# Side-chain preferences of an antibody Fv modelled against a Bacteroidota histidine kinase

Target, a histidine kinase from Bacteroidota (possibly a single domain): MFNNYDFSGKKILIAEDERTNYLFLEALLKRTNAELIWAETGKSALEAVQKDASIDLILMDIKMPEMNGYEATHEIKKLRPNLPIIAQTAYALAGEKEKILGAGCDDYLSKPIMGKVLLEKIDHYINKK

Starting Fv: VH: QVQLQESGPGLVKPSETLSLTCTVSGFSIEYSQIHWVRQAPGKGLEWLGVIYYNGSKNYNTPFTSRLTISVDTSKNQFSLKLSSVTAADTAVYYCARAILNLLAHWGQGTLVTVSS VL: EIVLTQSPDFQSVTPKEKVTITCRASQSVGSNLHWYQQKPDQSPKLLIKHASTLQSGIPSRFSGSGSGTDFTLTINSLEAEDAATYYCQQNNSWPYTFGQGTKLEIK

Folding the sequences together gives this model.
Amino acid sequence: MFNNYDFSGKKILIAEDERTNYLFLEALLKRTNAELIWAETGKSALEAVQKDASIDLILMDIKMPEMNGYEATHEIKKLRPNLPIIAQTAYALAGEKEKILGAGCDDYLSKPIMGKVLLEKIDHYINKK
Amino acid sequence: QVQLQESGPGLVKPSETLSLTCTVSGFSIEYSQIHWVRQAPGKGLEWLGVIYYNGSKNYNTPFTSRLTISVDTSKNQFSLKLSSVTAADTAVYYCARAILNLLAHWGQGTLVTVSS
Amino acid sequence: EIVLTQSPDFQSVTPKEKVTITCRASQSVGSNLHWYQQKPDQSPKLLIKHASTLQSGIPSRFSGSGSGTDFTLTINSLEAEDAATYYCQQNNSWPYTFGQGTKLEIK
């Protein structure tokens, strides 16, 4: 059953190095009224969090150039341990799953991203204050 | 099987440095995080700090001047040093692995007694 | 630092009874409040995560509720094996903190 979610007043940081993947996520989230911020690297994701305390949730692609998503997650959780981070992974291999489980992410999604699953997970975390 | 094993001396003299190791197996330590928690005899749990695989760390405020947590990636070992110990540092010391930021896997603990 | 205060410190309980343990946080922790069980001479064991979600393998007689500052752990029909010390713990803010513990004994 597909539901319309309302994330008005919420700010979601999307850390994703591929433009096509970002646009896909943007299209899925467009109807929610969330404000979206795009970061193309782990480093720029960390910098966005440092500059903007109002970010409510992060969608974090684990595989990014420069500072990868695991490293960014470690640094972001040092600053804001209660900021939800949902990891995105291309494949849930046992070794990759173990890294995601330990890195500091609060949850994860396997690609290809299912819109219903994405929205349900965001809703679960974004309203917990 | 995930295992964490604390080890170190059972007895440490006052004013000296307490040194412990946590040896881990059964999971990849790459990008992992290990927490240290202690429990004085008959008392509650006290969080000491955390270290991530990349060396990033956070300490509980009372311990910032005395505590050092480190990782040796080649040995699958995490270490704790607590300097200038007193009888108040007598406790069972645990290392624990976080899963989605929850302390889900614990070592069995090792008792350290601070006594002359 | 967020202080977690549990009540009661100690309770002697008859098997099959309902047990309620509370935890109050000095500041809001949202739902970032978790419960651990520690039996004598054992390591703590995660019971309840995010206020109300049972950890895998935990019997359904355990339940949790609350958000913000006030949280409750409930054991709906106490078993003899539930004699232990129970701790709430928050990971909402550094440093992580534990409540002082609630010891349950069987009458």

Binder residues are marked HC (heavy chain) or LC (light chain), and unmarked residues belong to the target. Numbering is sequential along each chain and follows no antibody scheme.

The site spans two helices and their adjoining loops. HC CDR2 faces His74 and Lys78 on one helix, while HC CDR1 and CDR3 cover the other, from Glu98 into the loop bearing Asp106. LC CDR3 meets Pro81 and Asn82. All structures and binding changes described here are computed, not measured.

## The helical face and its adjoining loops

The first candidate combines HC tyrosine 52 to arginine with HC arginine 97 to glycine. HC Tyr52 rests against His74, and HC Arg97 forms a salt bridge with Glu98. The model predicts severely impaired binding and gives no reliable pose. Losing the salt bridge or bringing positive charge near Lys78 could be responsible.

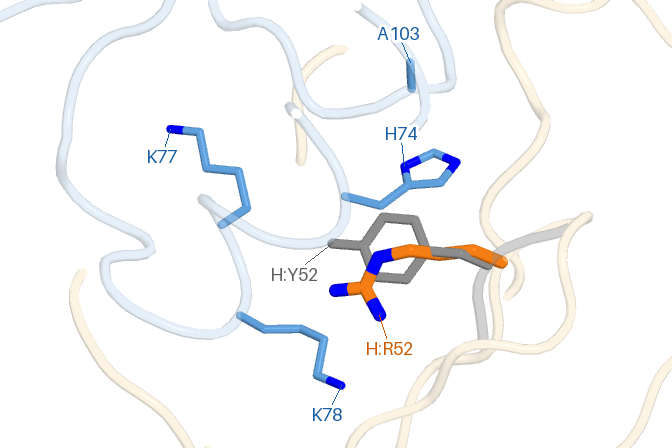
HC tyrosine 52 to arginine, overlaid on the starting pose, with the old side chain gray, the new one orange, and target residues including His74 and Lys78 blue. Only one of the repeated predictions is pictured each time, with dashes for its possible hydrogen bonds; the text goes by what most predictions agree on, which may be fewer bonds.

The next candidate pairs HC serine 32 to alanine with LC serine 93 to glutamate. These serines only graze Gly102 and Pro81, respectively. As a result of the replacements, predicted affinity increases, and both enter the baseline, the best design so far. The new residues remain peripheral, but HC Ser28 gains a backbone hydrogen bond to Glu98 and HC Leu100 reaches Asp107, while HC Tyr31 loses its bond to Asn68. The benefit is probably indirect.

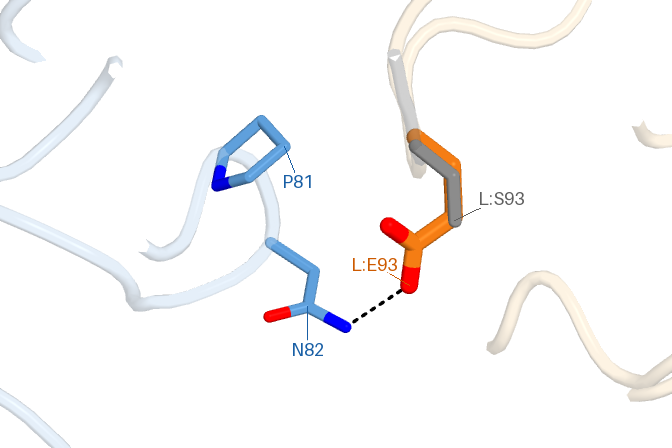
LC serine 93 to glutamate, beside Pro81 and Asn82.

HC leucine 100 to histidine alters a residue that lies against Leu101, Asp106 and Asp107 and shares a backbone hydrogen bond with Leu101. Per the model, this probably lowers affinity sharply. No dependable pose emerges, but a rigid, polar ring may be a poor partner for Leu101.

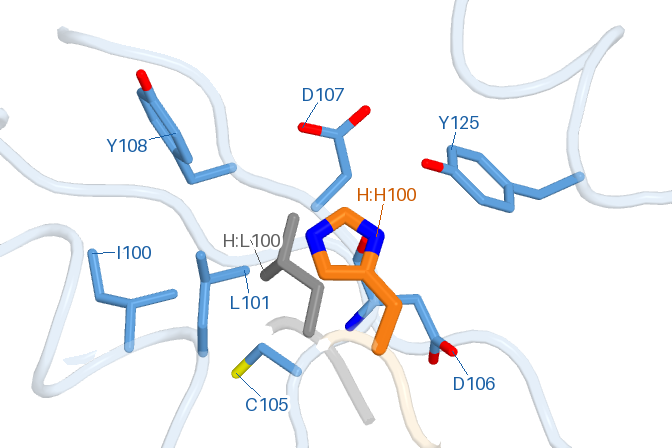
HC leucine 100 to histidine, among Leu101, Asp106, Asp107 and Tyr108.

LC asparagine 92 to methionine changes a residue that touches Asn82 and hydrogen-bonds to it, backbone to backbone. Computed affinity is greatly reduced. Methionine still touches Asn82 but loses the bond, while LC Asn32 gains one to Lys128. Polar contact with Asn82 may help hold this edge of the interface.

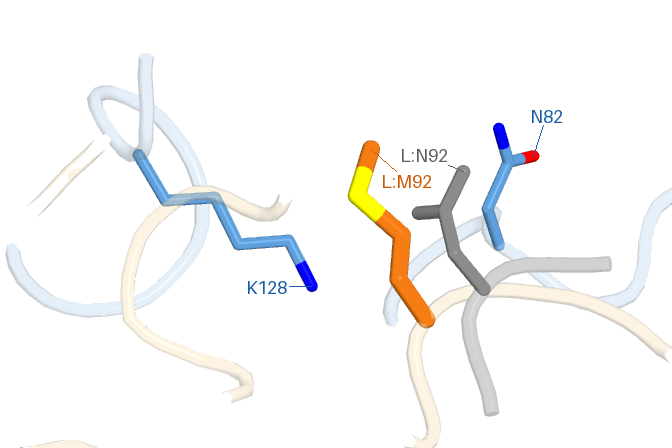
LC asparagine 92 to methionine, near Asn82 and Lys128.

LC asparagine 91 to isoleucine comes with LC asparagine 92 to tyrosine. The former asparagine skims Pro81, and the latter bonds to Asn82. Predicted affinity stands far below that of the baseline. LC Ile91 still skims Pro81, and LC Tyr92 touches Asn82 and bonds to it through its backbone, so the contacts leave the drop unexplained.

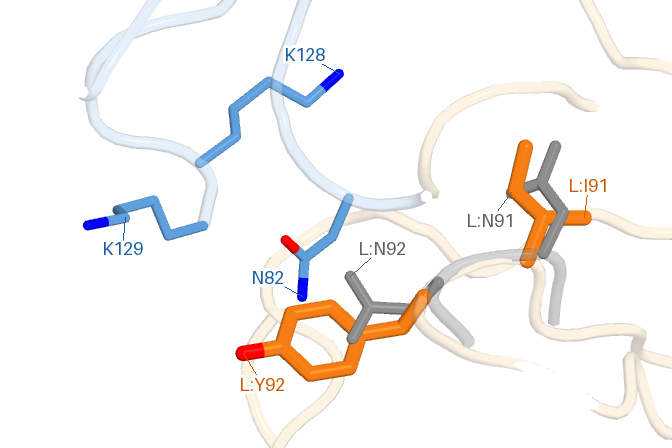
LC asparagine 91 to isoleucine and LC asparagine 92 to tyrosine, with Asn82, Lys128 and Lys129.

## Heavy-chain contacts around Gly102 and His74

HC alanine 98 to valine enlarges a residue in faint contact with Leu101 and Gly102. With it, the modelled binder appears to bind more tightly, and the replacement joins the baseline. Valine settles against Gly102, plausibly filling space left open by glycine's lack of a side chain. HC Tyr31 regains its bond to Asn68, and a hydrogen bond from HC Gln33 moves from Gly102 to Ala103.

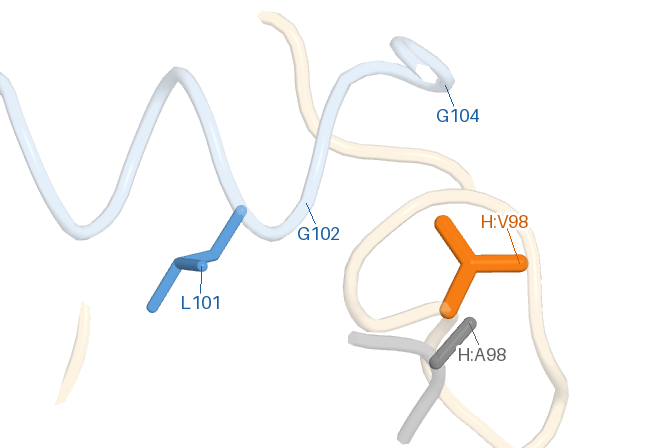
HC alanine 98 to valine, facing Leu101, Gly102 and Gly104.

Another candidate carries HC tyrosine 52 to proline and HC leucine 100 to isoleucine. The tyrosine now touches His74 and Lys78, and the leucine meets Leu101, Asp106 and Asp107. The model indicates greatly impaired binding, with no settled pose. Proline may distort its loop, or isoleucine's branch near the backbone may disturb the pairing with Leu101.

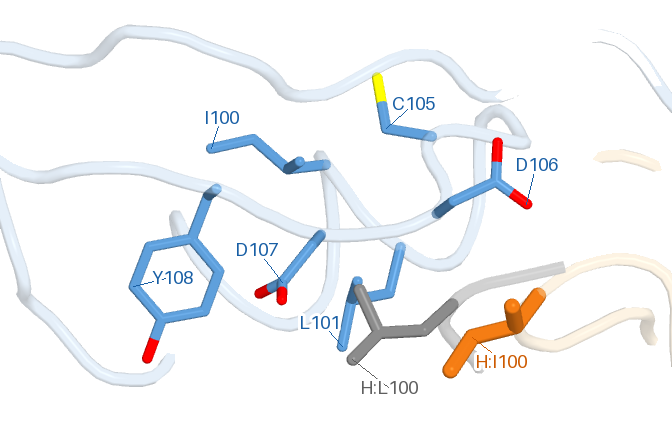
HC leucine 100 to isoleucine, near Leu101, Asp106 and Asp107.

HC glutamine 33 to alanine accompanies HC tyrosine 52 to serine. The glutamine bonds to the backbone of Gly102 and Ala103, and the tyrosine covers His74 and Lys78. Predicted affinity roughly holds, and the baseline is kept. HC Ala33 loses those bonds, but HC Ser52 hydrogen-bonds to His74 and HC Tyr53 moves against it, which may compensate.

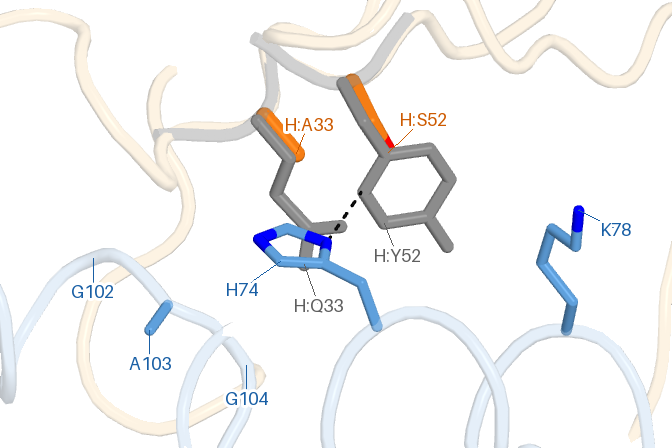
HC glutamine 33 to alanine and HC tyrosine 52 to serine, with His74, Lys78, Gly102 and Ala103.

HC tyrosine 52 to phenylalanine and HC leucine 100 to phenylalanine together alter the contacts at His74 and Lys78 and around Leu101. Per the model, the pair probably lowers affinity. HC Phe100 keeps leucine's contacts and adds Tyr108, but HC Phe52 and HC Ser56 lose Lys78, and HC Asn101 loses its backbone bond to Cys105. These losses may outweigh the added packing and new HC CDR2 bonds to Glu75.

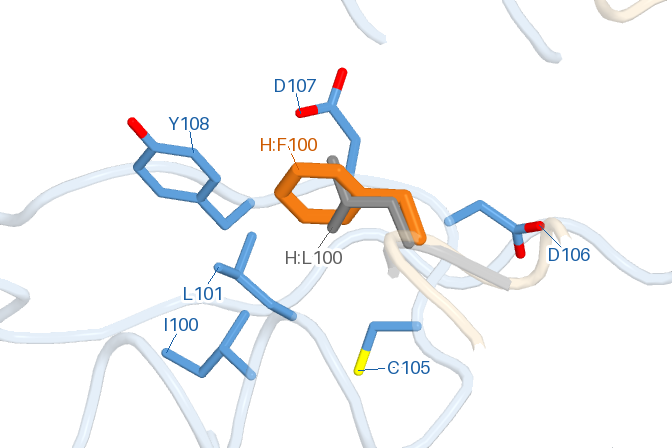
HC leucine 100 to phenylalanine, beside Leu101, Asp106, Asp107 and Tyr108.

HC tyrosine 31 to isoleucine is tested with HC tyrosine 52 to glutamine. HC Tyr31 bonds to Asn68 and His74 and lies along Tyr70 and Glu71, while HC Tyr52 meets His74 and Lys78. Computed affinity is much reduced, and the pose is uncertain. Removing both rings probably strips much of the packing from this helix.

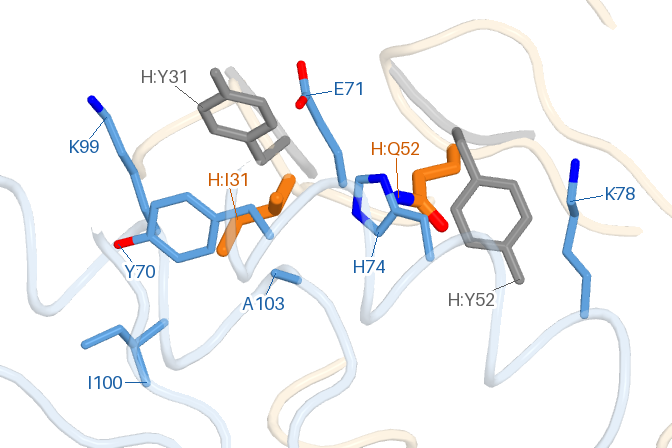
HC tyrosine 31 to isoleucine and HC tyrosine 52 to glutamine, overlaid on the baseline pose near Tyr70, His74 and Lys78.

HC glutamate 30 to tyrosine is paired with HC asparagine 101 to tyrosine. The glutamate forms a salt bridge with Lys99, and the asparagine touches Gly104 and bonds to Cys105 and Asp106. Predicted affinity falls far below the baseline's. No trustworthy pose results, although the lost charge pair and crowding near Gly104 are both plausible causes.

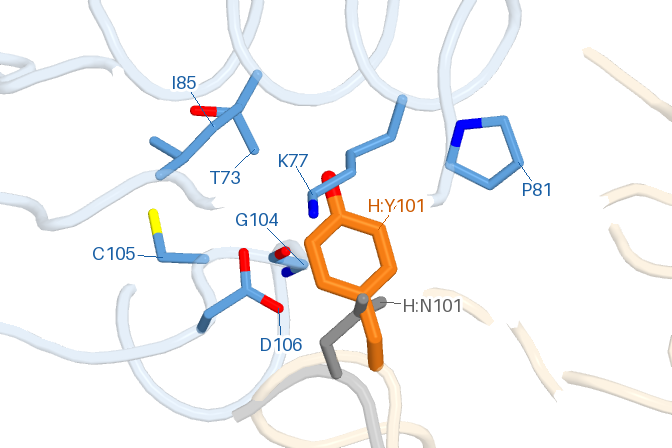
HC asparagine 101 to tyrosine, overlaid on the baseline pose near Lys77, Gly104, Cys105 and Asp106.

HC tyrosine 52 to tryptophan comes with HC asparagine 54 to aspartate. The tyrosine lies against His74 and Lys78, while the asparagine scarcely reaches Glu75. With both, the binder is predicted to bind more tightly, and this candidate becomes the baseline. Each new residue touches and hydrogen-bonds to His74, tryptophan retains Lys78, and HC Tyr53 also meets His74. Enclosing the histidine seems to outweigh any repulsion between HC Asp54 and Glu75.

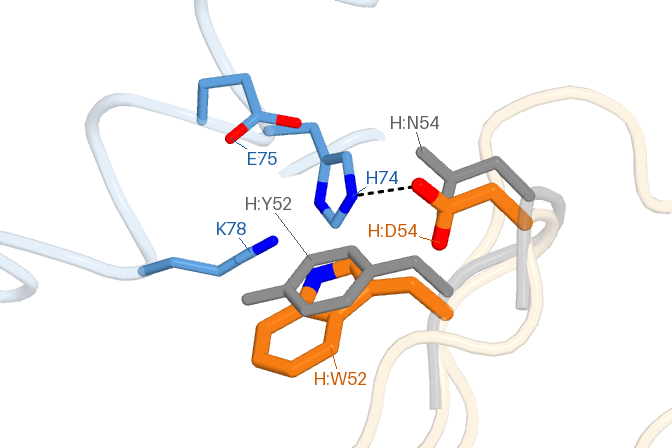
HC tyrosine 52 to tryptophan and HC asparagine 54 to aspartate, around His74, Glu75 and Lys78.

## Leu101 and the light-chain rim

HC isoleucine 99 to valine shortens a residue resting on Leu101, and LC glutamate 93 to asparagine alters one that brushes Pro81. The model returns essentially unaltered binding, and neither is retained. Both contacts persist, suggesting that the extra methyl group and the negative charge are dispensable here.

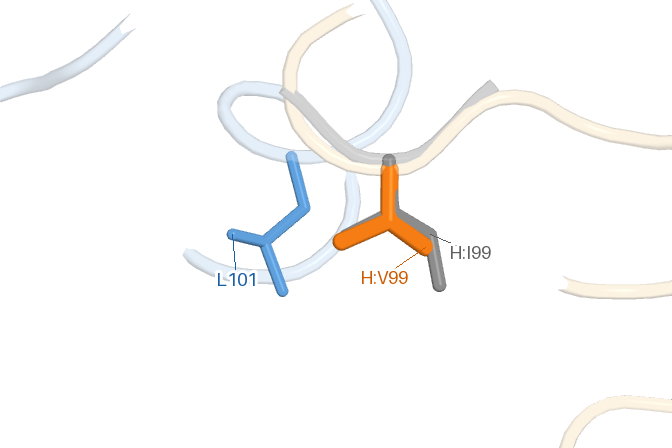
HC isoleucine 99 to valine, next to Leu101.

LC serine 28 to tyrosine accompanies LC asparagine 92 to tyrosine. The serine has no stable target contact, and the asparagine bonds to Asn82. Computed affinity approximately holds, leaving the baseline in place. LC Tyr28 bonds to the backbone of Lys129, and LC Tyr92 bonds to Asn82 through its own backbone. The earlier drop with LC Tyr92 may therefore stem from LC Ile91, unless LC Tyr28 or the newer baseline masks a cost.

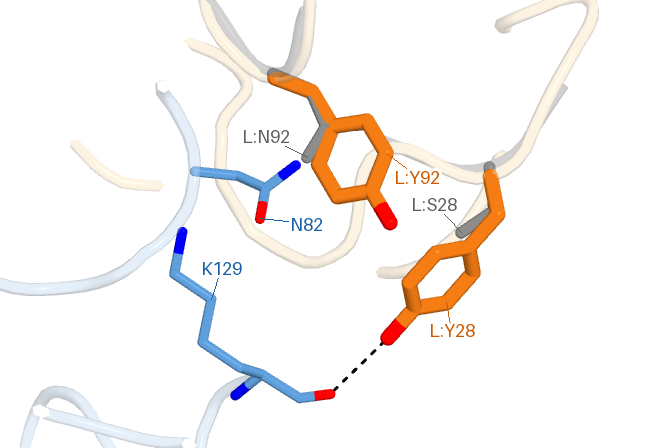
LC serine 28 to tyrosine and LC asparagine 92 to tyrosine, with Asn82 and Lys129.

## The His74 patch and the Asp106 loop

HC tyrosine 53 to valine and LC tyrosine 96 to glutamine replace rings that lean on His74 and graze Pro81, respectively. Per the model, this probably lowers affinity. Neither new residue keeps a lasting contact, and the bonds from HC Trp52 to His74 and LC Asn92 to Asn82 disappear. The rings may help position their neighbors.

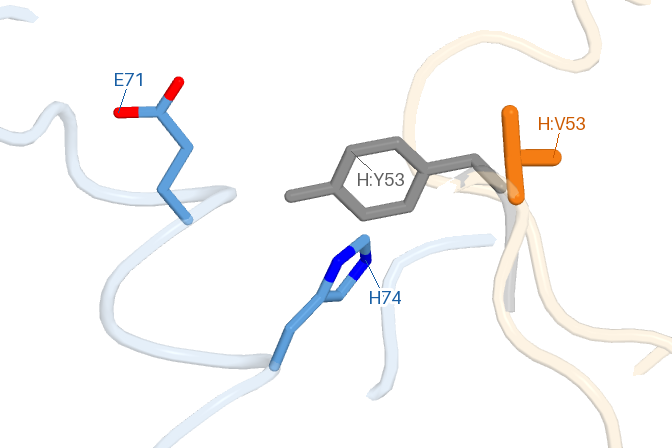
HC tyrosine 53 to valine, near Glu71 and His74.

HC phenylalanine 27 to glutamine is combined with HC asparagine 101 to leucine. The phenylalanine just reaches Glu98, while the asparagine touches Gly104 and bonds to Asp106. Predicted affinity is reduced. HC Gln27 meets Glu98, and HC Leu101 spreads onto Lys77 and Cys105, but the Asp106 bond is lost, as is that from LC Trp94 to Lys78. Broader packing apparently does not make up for these polar contacts.

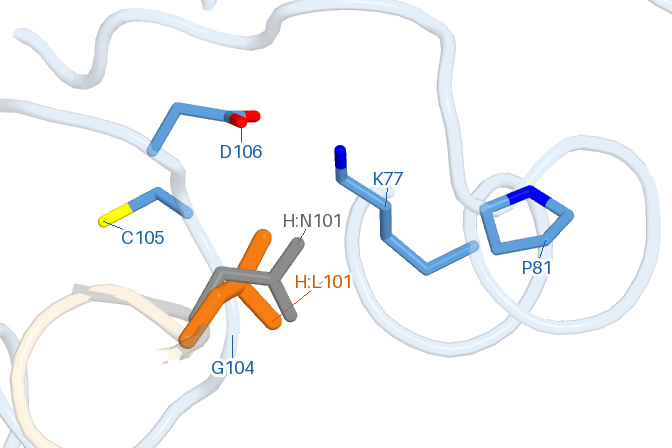
HC asparagine 101 to leucine, among Lys77, Gly104, Cys105 and Asp106.

HC tryptophan 52 to phenylalanine changes the ring that spans His74 and Lys78 and bonds to His74. Modelled affinity stands below that of the baseline. Phenylalanine touches both residues but cannot form the hydrogen bond, suggesting that the indole NH, and perhaps the larger surface, contributes.

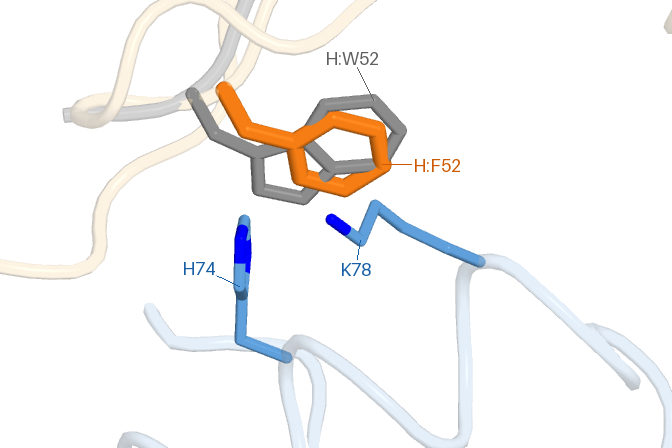
HC tryptophan 52 to phenylalanine, beside His74 and Lys78.

## The whole interface

The best design carries HC Ala32, HC Trp52, HC Asp54, HC Val98 and LC Glu93, and is predicted to bind far better than the starting Fv.

Final Fv: VH: QVQLQESGPGLVKPSETLSLTCTVSGFSIEYAQIHWVRQAPGKGLEWLGVIWYDGSKNYNTPFTSRLTISVDTSKNQFSLKLSSVTAADTAVYYCARVILNLLAHWGQGTLVTVSS VL: EIVLTQSPDFQSVTPKEKVTITCRASQSVGSNLHWYQQKPDQSPKLLIKHASTLQSGIPSRFSGSGSGTDFTLTINSLEAEDAATYYCQQNNEWPYTFGQGTKLEIK

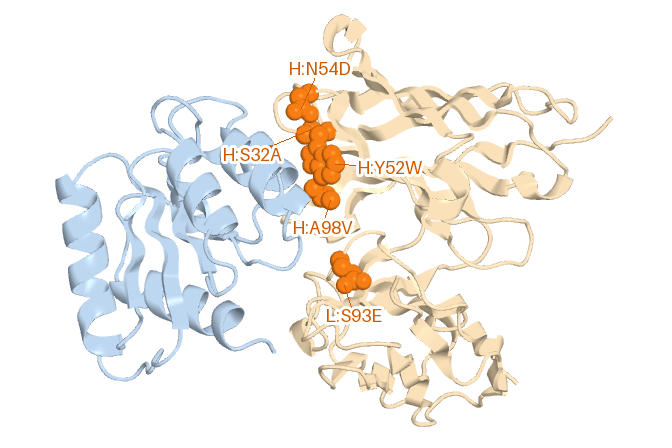
The final complex, with the target pale blue, the binder pale orange, and side chains that differ from the start as orange spheres.

The predictions favor surrounding His74 with side chains that combine packing and hydrogen bonding. Tryptophan is preferred to phenylalanine at HC 52, while support for HC Tyr31, HC Tyr53 and HC Asp54 comes from paired replacements. Over Leu101 and Gly102, they favor aliphatic residues: valine at HC 98, isoleucine or valine at HC 99, and leucine at HC 100.

Around these patches, the favored design keeps the salt bridges from HC Glu30 to Lys99 and HC Arg97 to Glu98, and a small polar residue at HC 101 for Asp106, although none is tested alone. It also keeps a hydrogen bond from LC 92 to Asn82, and LC Trp94 against Pro81.

The predictions argue most directly against histidine at HC 100 and methionine at LC 92. More tentatively, they disfavor removing aromatic rings in pairs and trading salt bridges or hydrogen bonds for bulk alone.